Fitting a minibinder to a tetratricopeptide repeat protein

The surface that the binder covered lay at the N-terminal end of the target, a tetratricopeptide repeat protein from Bryobacteraceae, of which this sequence may be a single domain. It comprised two helices, the loop between them and the very start of the chain, and it mixed hydrophobic side chains with polar and charged ones.

The target sequence was: MSRLEAVRALVAQDPTNSRIRFMLCMEYLGASDWQQAVSELKELLARDANYVAAYYQAGRASEELGEEDAARAFYRDGIDAARRTGDAHALSELQAALDILG

The starting design, a helical minibinder of 85 residues, was: LLELVRSFGNPDDVTLEDAKELLREYKADPNLSPRARELAKELIEAMAIIALGNAGMPPFGMDVEEAKEEYEEKLEEAKEALEAS

Computed backbone of the complex, before any changes:
């Protein structure tokens, strides 16, 4: 069983678990499957808008796809989520990514 | 569920089947306190990362050592919460 197959099976068994779905998103990112990564990250964020790490990764994947407007939107939404959850490190990271992109 | 949680020990021995079994029992128990339910969820999450690491398939971008620390902490907390139920 491959790592991807193992993670997908866990997601299927517990489809509402944000951290497990984030593991699946990270597998797609590691494979440079930016489109699938964004698709899974959107699914995660639709269920858990406070999963701050997902915004950064979705923004990065969107940049790899050349979708700069989508990347900016993810970074801005991520800044809002970082403020809601008091995550100062994530806020700084997301702001830096947004500043670089312009 | 408590008896299963008590059977877990050294994080180096955690398998993917252990995580799946805990997940099945946690979902099947309608009477878990909110605290016990959250702790079981967090424990399952850490176990999934550890199990993949132990199988030589560490998840991309995940910190297996951090997950082991979480596992040890959450395992004890979960036992206490379930014993209080």
């Amino acid at each position: 069983m491959s790592r991807l197959e193992a993670v997908r099976a866990l997601v299927a068994q517990d489809p509402t678990n944000s951290r497990i779905r984030f593991m699946l998103c990270m597998e797609y990112l590691g494979a440079s499957d930016w489109q699938q990564a964004v698709s899974e990250l959107k699914e995660l964020l639709a269920r858990d808008a406070n999963y701050v790490a997902a915004y950064y990764q979705a923004g990065r994947a969107s940049e790899e796809l050349g979708e700069e407007d989508a990347a900016r939107a993810f970074y801005r939404d991520g800044i809002d989520a970082a403020r809601r959850t008091g995550d100062a490190h994530a806020l700084s990271e997301l702001q830096a990514a947004l500043d670089i992109l312009g | 569920l408590l008896e299963l949680v008590r059977s877990f020990g050294n994080p180096d021995d955690v398998t993917l089947e252990d995580a799946k079994e805990l997940l099945r029992e946690y979902k099947a128990d309608p009477n878990l306190s909110p605290r016990a339910r959250e702790l079981a969820k967090e424990l399952i999450e850490a176990m999934a990362i550890i199990a993949l690491g132990n199988a030589g398939m560490p998840p991309f971008g995940m910190d297996v050592e951090e997950a082991k620390e979480e596992y040890e902490e959450k395992l004890e907390e979960a036992k206490e919460a379930l014993e209080a139920s």

Every structure and outcome here was predicted by computation, and nothing was measured in the laboratory.

In the starting model, the binder's second helix lay against target L10, Q13 and D14. Its third helix met target N17, R19 and M23, and its fourth also reached R19. The binder loop between those last two helices draped over target R3, F22, M23, M26, E27 and G30. A script chose the mutations, and each trial was built on the best design so far and compared with it.

Trial 1. We began with L16→A/E45→T/L52→V. Binder L16 had packed against target L10, while E45 had rested on target N17 and R19, with a hydrogen bond to the former and a salt bridge to the latter. Binder L52 had only grazed target A6, V7 and M23. The combination was computed to be unfavorable, and the binder could no longer be placed reliably. All three side chains became shorter and a charge was removed, so there were several plausible causes and no way to separate them.

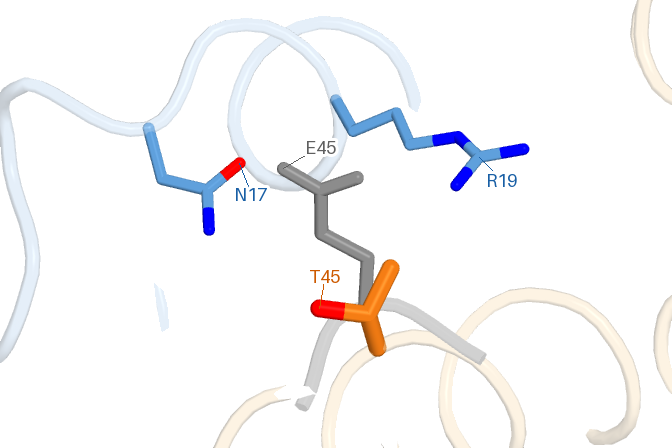
The E45→T site beside target N17 and R19, with the old side chain in gray, the new one in orange and target residues in blue. Each close-up shows one of several predicted models, with close polar atoms joined by dashes; the text follows the consensus of the predictions, so the two can differ.

Trial 2. L16→T changed just the second-helix leucine that leaned on target L10. This variant ranked lower than the starting design, and its position on the target was uncertain. Threonine is shorter and more polar than leucine and less comfortable in a helix, so it probably made a poor partner for the target's leucine.

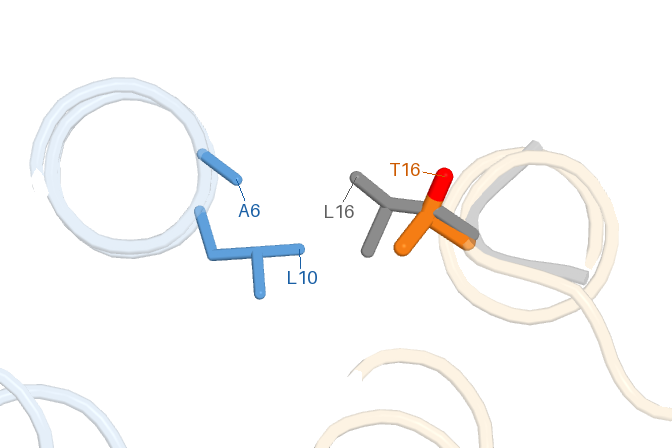
L16→T, shown with target A6 and L10.

Trial 3. In the binder's third helix, I49→D replaced an isoleucine that packed on target M23. The mutation was computed to be unfavorable, with no dependable arrangement of the two chains. A carboxylate gives up favorable contact with water when pressed against a methionine, which may have outweighed any attraction to nearby target R19.

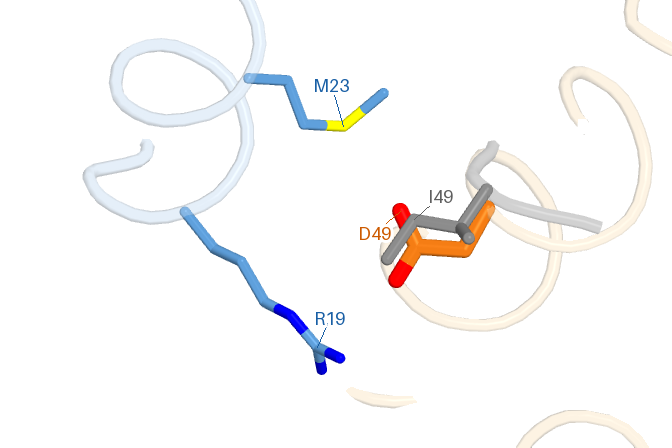
I49→D laid onto the earlier design's pose, with target R19 and M23.

Trial 4. Binder L23, in the second helix, lay against target Q13 and D14, and L23→K put a lysine there. The design ranked lower and lacked a convincing bound geometry. We might have expected lysine to pair with the target's aspartate, but a flexible, charged chain apparently could not stand in for the leucine's compact hydrophobic surface.

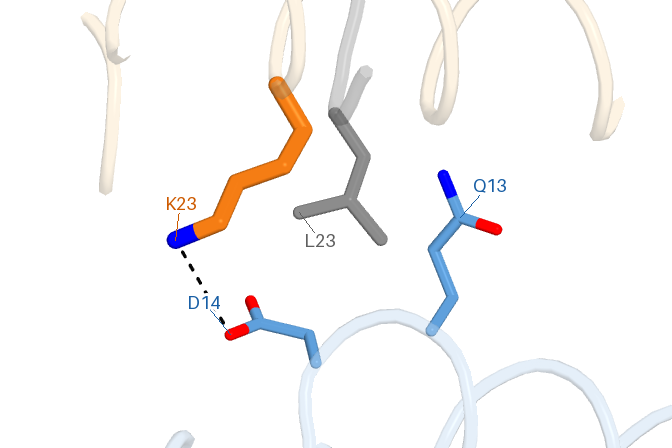
L23→K next to target Q13 and D14.

Trial 5. P58→R altered a proline in the binder's loop that only brushed target R3. The computed effect was unfavorable, and no trustworthy pose emerged. So slight a contact explained little. The arginine might have been repelled by target R3, or the loop might have needed proline's constrained backbone.

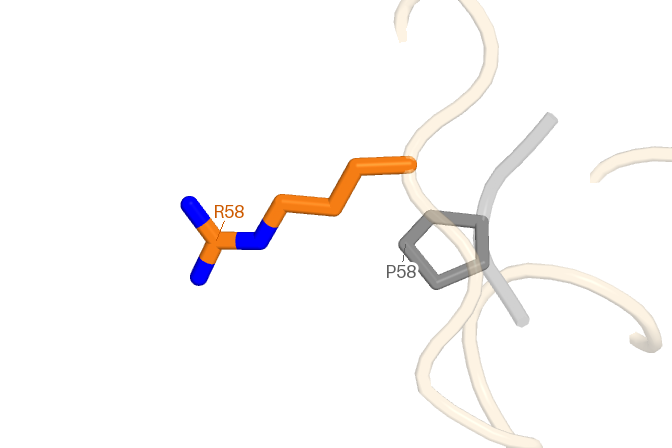
P58→R laid onto the earlier design's pose, with no target residue close enough to be drawn.

Trial 6. I49→A returned to the binder isoleucine that rested on target M23. This design also ranked lower, and where it would sit was unclear. Alanine brought no charge, so buried charge could not be the whole story at this position. Taken with the aspartate, it suggested that target M23 needed a sizable hydrophobic neighbor here.

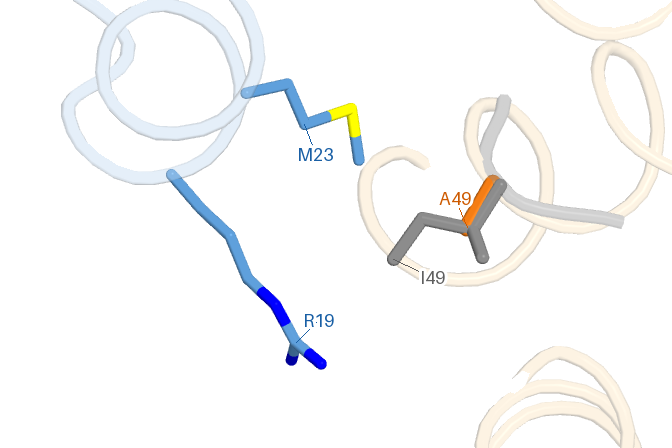
I49→A, with target R19 and M23 alongside.

Trial 7. P58→D gave the opposite charge to the loop position where proline had skimmed target R3. It too was computed to be unfavorable, again without a well-defined complex. With both charges faring poorly, simple repulsion became a weak explanation. More likely, the proline shaped the loop and so positioned the binder residues around it.

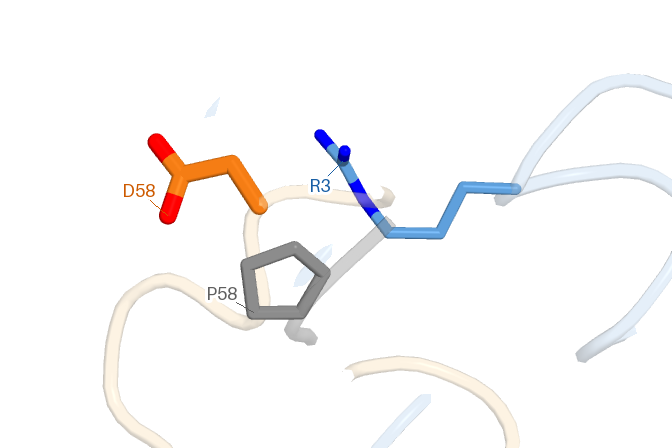
P58→D laid onto the earlier design's pose, near target R3.

Trial 8. L23→Y put an aromatic ring in place of the binder leucine that touched target Q13 and D14. The ranking was essentially unchanged, and we stayed with the starting design. Tyrosine kept the packing on both residues and added a hydrogen bond to the backbone of Q13. However, binder K20 and K27 lost their own hydrogen bonds to Q13, and K20 came away from target L10. Gains and losses seemed to cancel, although the ring evidently replaced leucine better than lysine had.

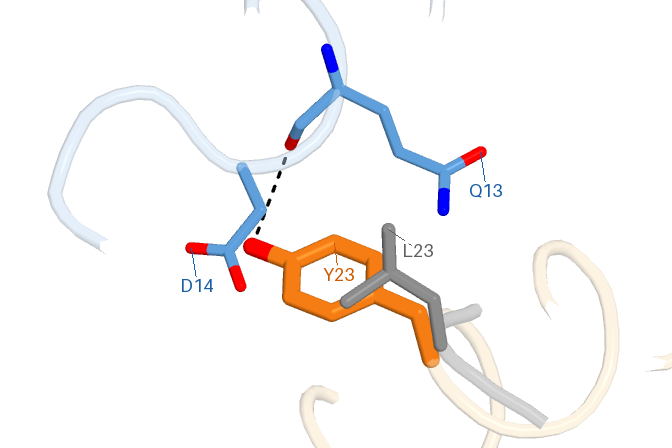
L23→Y against target Q13 and D14.

Trial 9. A48→V enlarged a third-helix alanine of the binder that made only glancing contact with target L10 and M23. The valine variant ranked lower and could not be docked with any certainty. A light contact did not necessarily mean spare room: valine branches close to the backbone, and it may have crowded the interface or strained its helix.

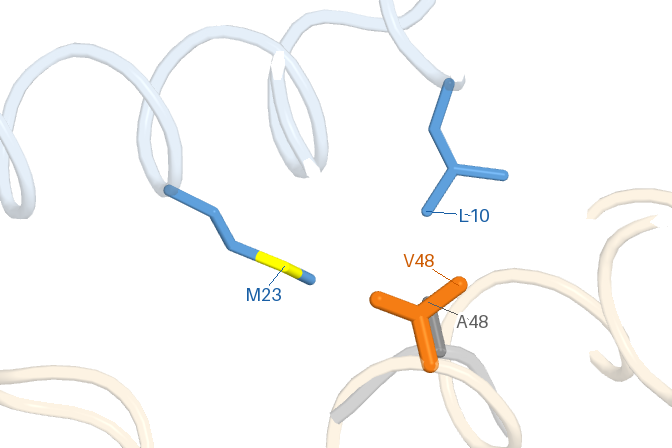
A48→V, shown with target L10 and M23.

Trial 10. Binder M57, in the loop, packed against target R3, and M57→N made it shorter and polar. The change was computed to be unfavorable, leaving the binding mode unresolved. Arginine has a hydrocarbon stretch beneath its charged tip, and methionine was probably better able to lie along it than asparagine.

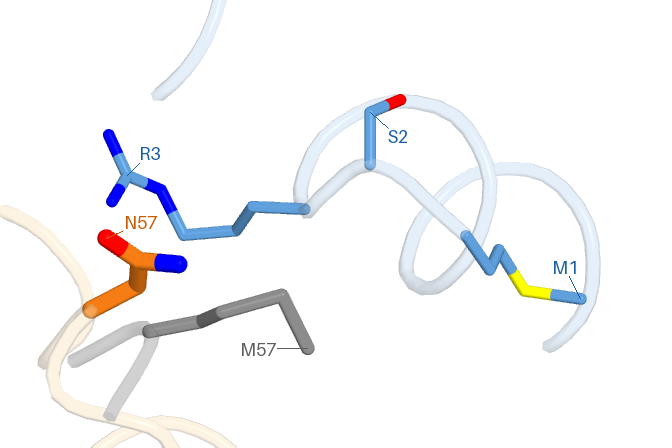
M57→N near target M1, S2 and R3.

Trial 11. F60→M replaced the loop phenylalanine that covered target M26 and G30 and formed a backbone hydrogen bond with target E27. The design ranked about level with the best so far and was not adopted. Methionine kept the hydrogen bond and packed on M26 and E27 rather than M26 and G30, while binder K20 lost touch with target L10. A ring was apparently not essential when another large, uncharged side chain took its place.

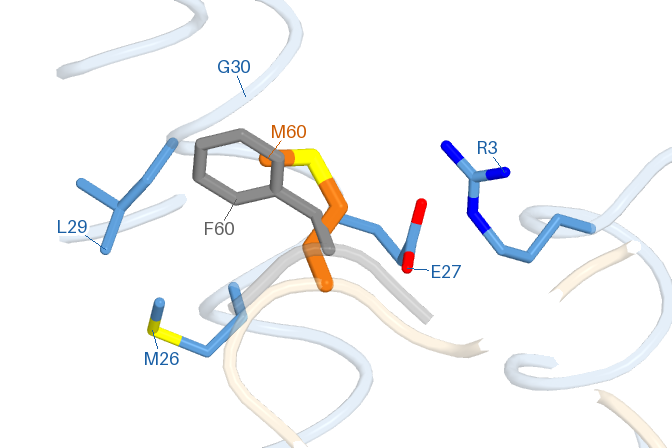
F60→M among target R3, M26, E27, L29 and G30.

Trial 12. L23→D/M57→D/E70→D introduced three aspartates into the binder. L23 had packed on target Q13 and D14, M57 on target R3, and E70, in the fourth helix, had formed a salt bridge with target R19. Together they ranked lower, and the prediction offered no credible pose. Lost hydrophobic packing, repulsion from target D14 and a shorter reach toward R19 could each have contributed, but none was tested separately here.

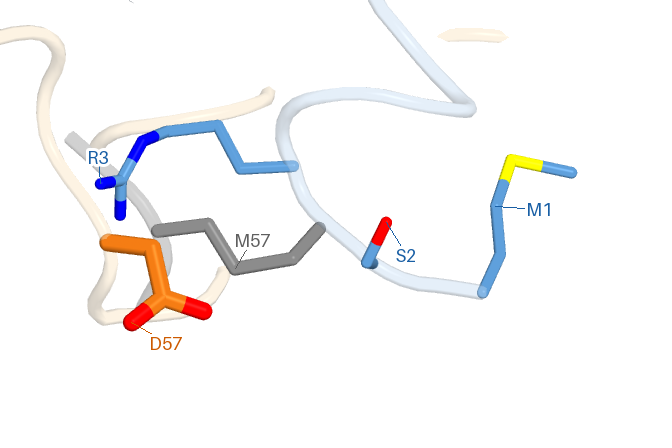
M57→D laid onto the earlier design's pose, with target M1, S2 and R3.

Trial 13. M62→F exchanged a binder loop methionine that packed on target F22 and M23. This was computed to be strongly favorable, and the variant became the best design so far. Phenylalanine retained both contacts and extended to target M26. Its broad, rigid ring probably covered this hydrophobic patch more fully, and aromatic rings generally pack well against methionine and against each other.

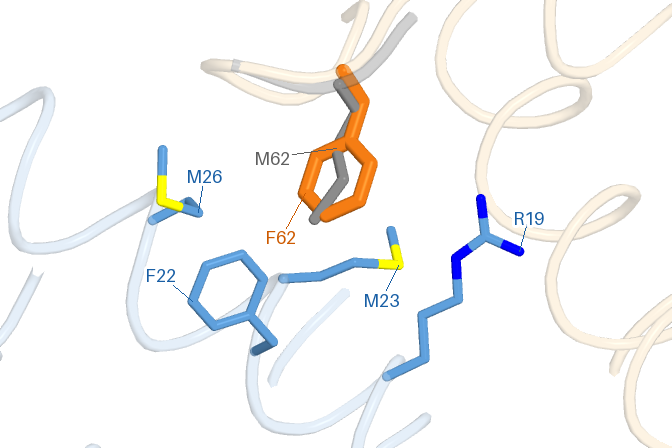
M62→F with target R19, F22, M23 and M26.

Trial 14. On the design carrying F62, L39→H changed a third-helix residue that had no persistent contact with the target. The result ranked higher, so H39 was carried forward. The histidine made no lasting contact either. Elsewhere, binder F62 gained packing on target R19, while binder E45 and E70 lost their salt bridges to it. These shifts did not clearly explain the gain, which may have been indirect.

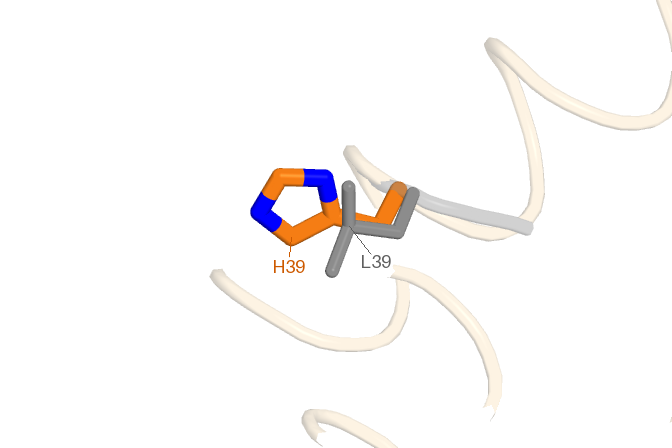
L39→H, with no target residue near enough to be drawn.

Trial 15. Next came N10→S/I50→V/F60→Y. Neither binder N10, in a loop, nor I50, in the third helix, touched the target consistently, whereas F60 lay on target M26 and G30 with its backbone hydrogen bond to E27. The set was computed to be favorable, and all three mutations were kept. Tyrosine preserved the phenylalanine's contacts, and S10 and V50 stayed out of steady contact. Binder E70 regained its salt bridge to target R19, while F62 left R19 and binder K20 stopped packing on target Q13. No single mutation could be credited.

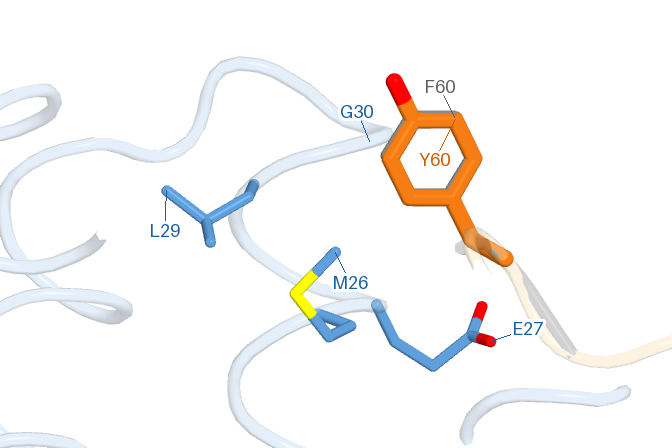
F60→Y beside target M26, E27, L29 and G30.

Trial 16. E70→L replaced the binder glutamate that paired with target R19. The variant ranked far lower than the best design so far and was set aside. Leucine found no stable contact with the target, although binder K20 packed on target Q13 again. Losing an acidic partner for the arginine was the likely cause. Since trial 14 had improved without that salt bridge, the nearby negative charge may have mattered more than one exact pairing.

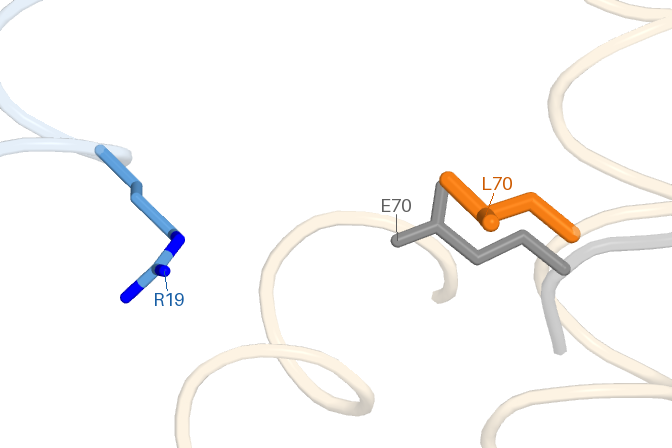
E70→L and target R19.

Trial 17. Y60→E put an acid where the binder's tyrosine covered target M26 and G30 and bonded through the backbone to E27. The computed effect was strongly unfavorable. Glutamate kept those contacts and also packed on target E27, while binder L16 lost target L10 and binder K27 lost target D14. Keeping contacts was evidently not enough: a negative charge beside another glutamate, and over a hydrophobic surface, was probably costly.

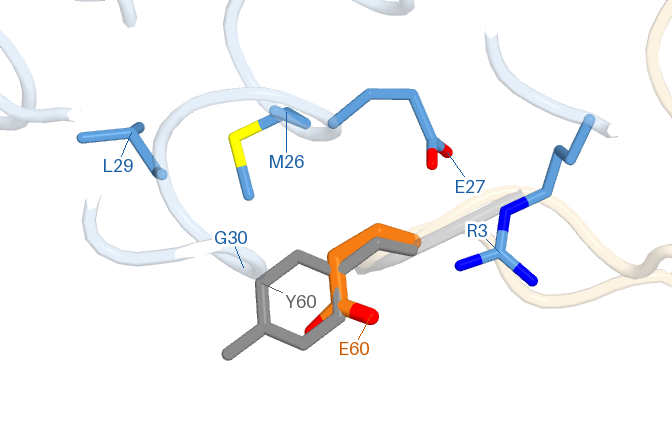
Y60→E surrounded by target R3, M26, E27, L29 and G30.

Trial 18. Y60→H tried a smaller ring in place of that same tyrosine on target M26, E27 and G30. It ranked neither clearly higher nor lower, so Y60 remained. Histidine reproduced the packing on M26 and G30 and the backbone hydrogen bond to E27. Being largely uncharged at neutral pH, it presumably avoided the penalty that glutamate had paid.

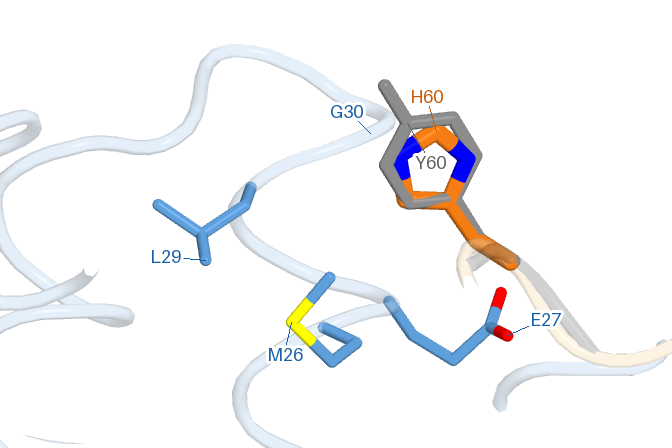
Y60→H with target M26, E27, L29 and G30.

The best design overall was the one from trial 15, which carried N10→S/L39→H/I50→V/F60→Y/M62→F. It ranked far higher than the start, and its interface was predicted with confidence. In this final model, binder A48 packed on target M23, M57 reached target S2 as well as R3, and both E45 and E70 formed salt bridges with target R19.

Its sequence was: LLELVRSFGSPDDVTLEDAKELLREYKADPNLSPRAREHAKELIEAMAIVALGNAGMPPYGFDVEEAKEEYEEKLEEAKEALEAS

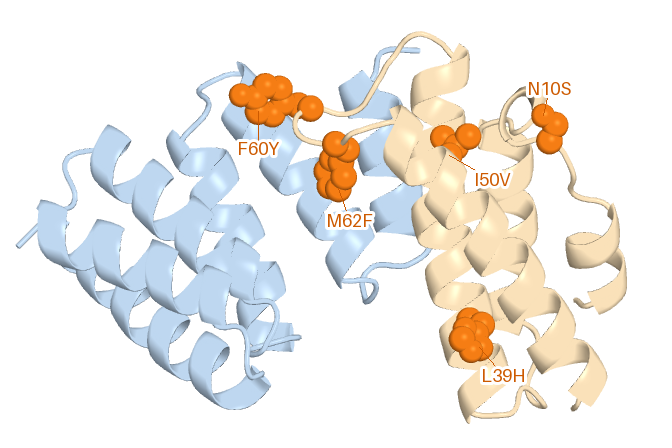
The whole final complex, with the target in pale blue, the binder in pale orange and side chains that differ from the start as orange spheres.

What, then, did this target want from a binder? Above all, the predictions favored hydrophobic cover for target F22, M23 and M26, with phenylalanine at binder position 62, a full-sized isoleucine at 49, a small alanine at 48 and P59 alongside. In the same binder loop, they favored methionine at 57 against target R3, proline at 58, and a bulky, uncharged residue at 60, where phenylalanine, methionine, tyrosine and histidine were all tolerated. Along the second helix, they favored leucine at 16 against target L10, and leucine or tyrosine at 23 against target Q13 and D14. Target R19 was best served by glutamate at binder 70, accompanied by E45, which also bonded to target N17 but was never changed alone. The predictions argued against acids at binder 49 and 60, lysine at 23, short polar residues at 16 and 57, shrinking 49, enlarging 48 to valine, trading P58 for a charge, and replacing E70 with leucine.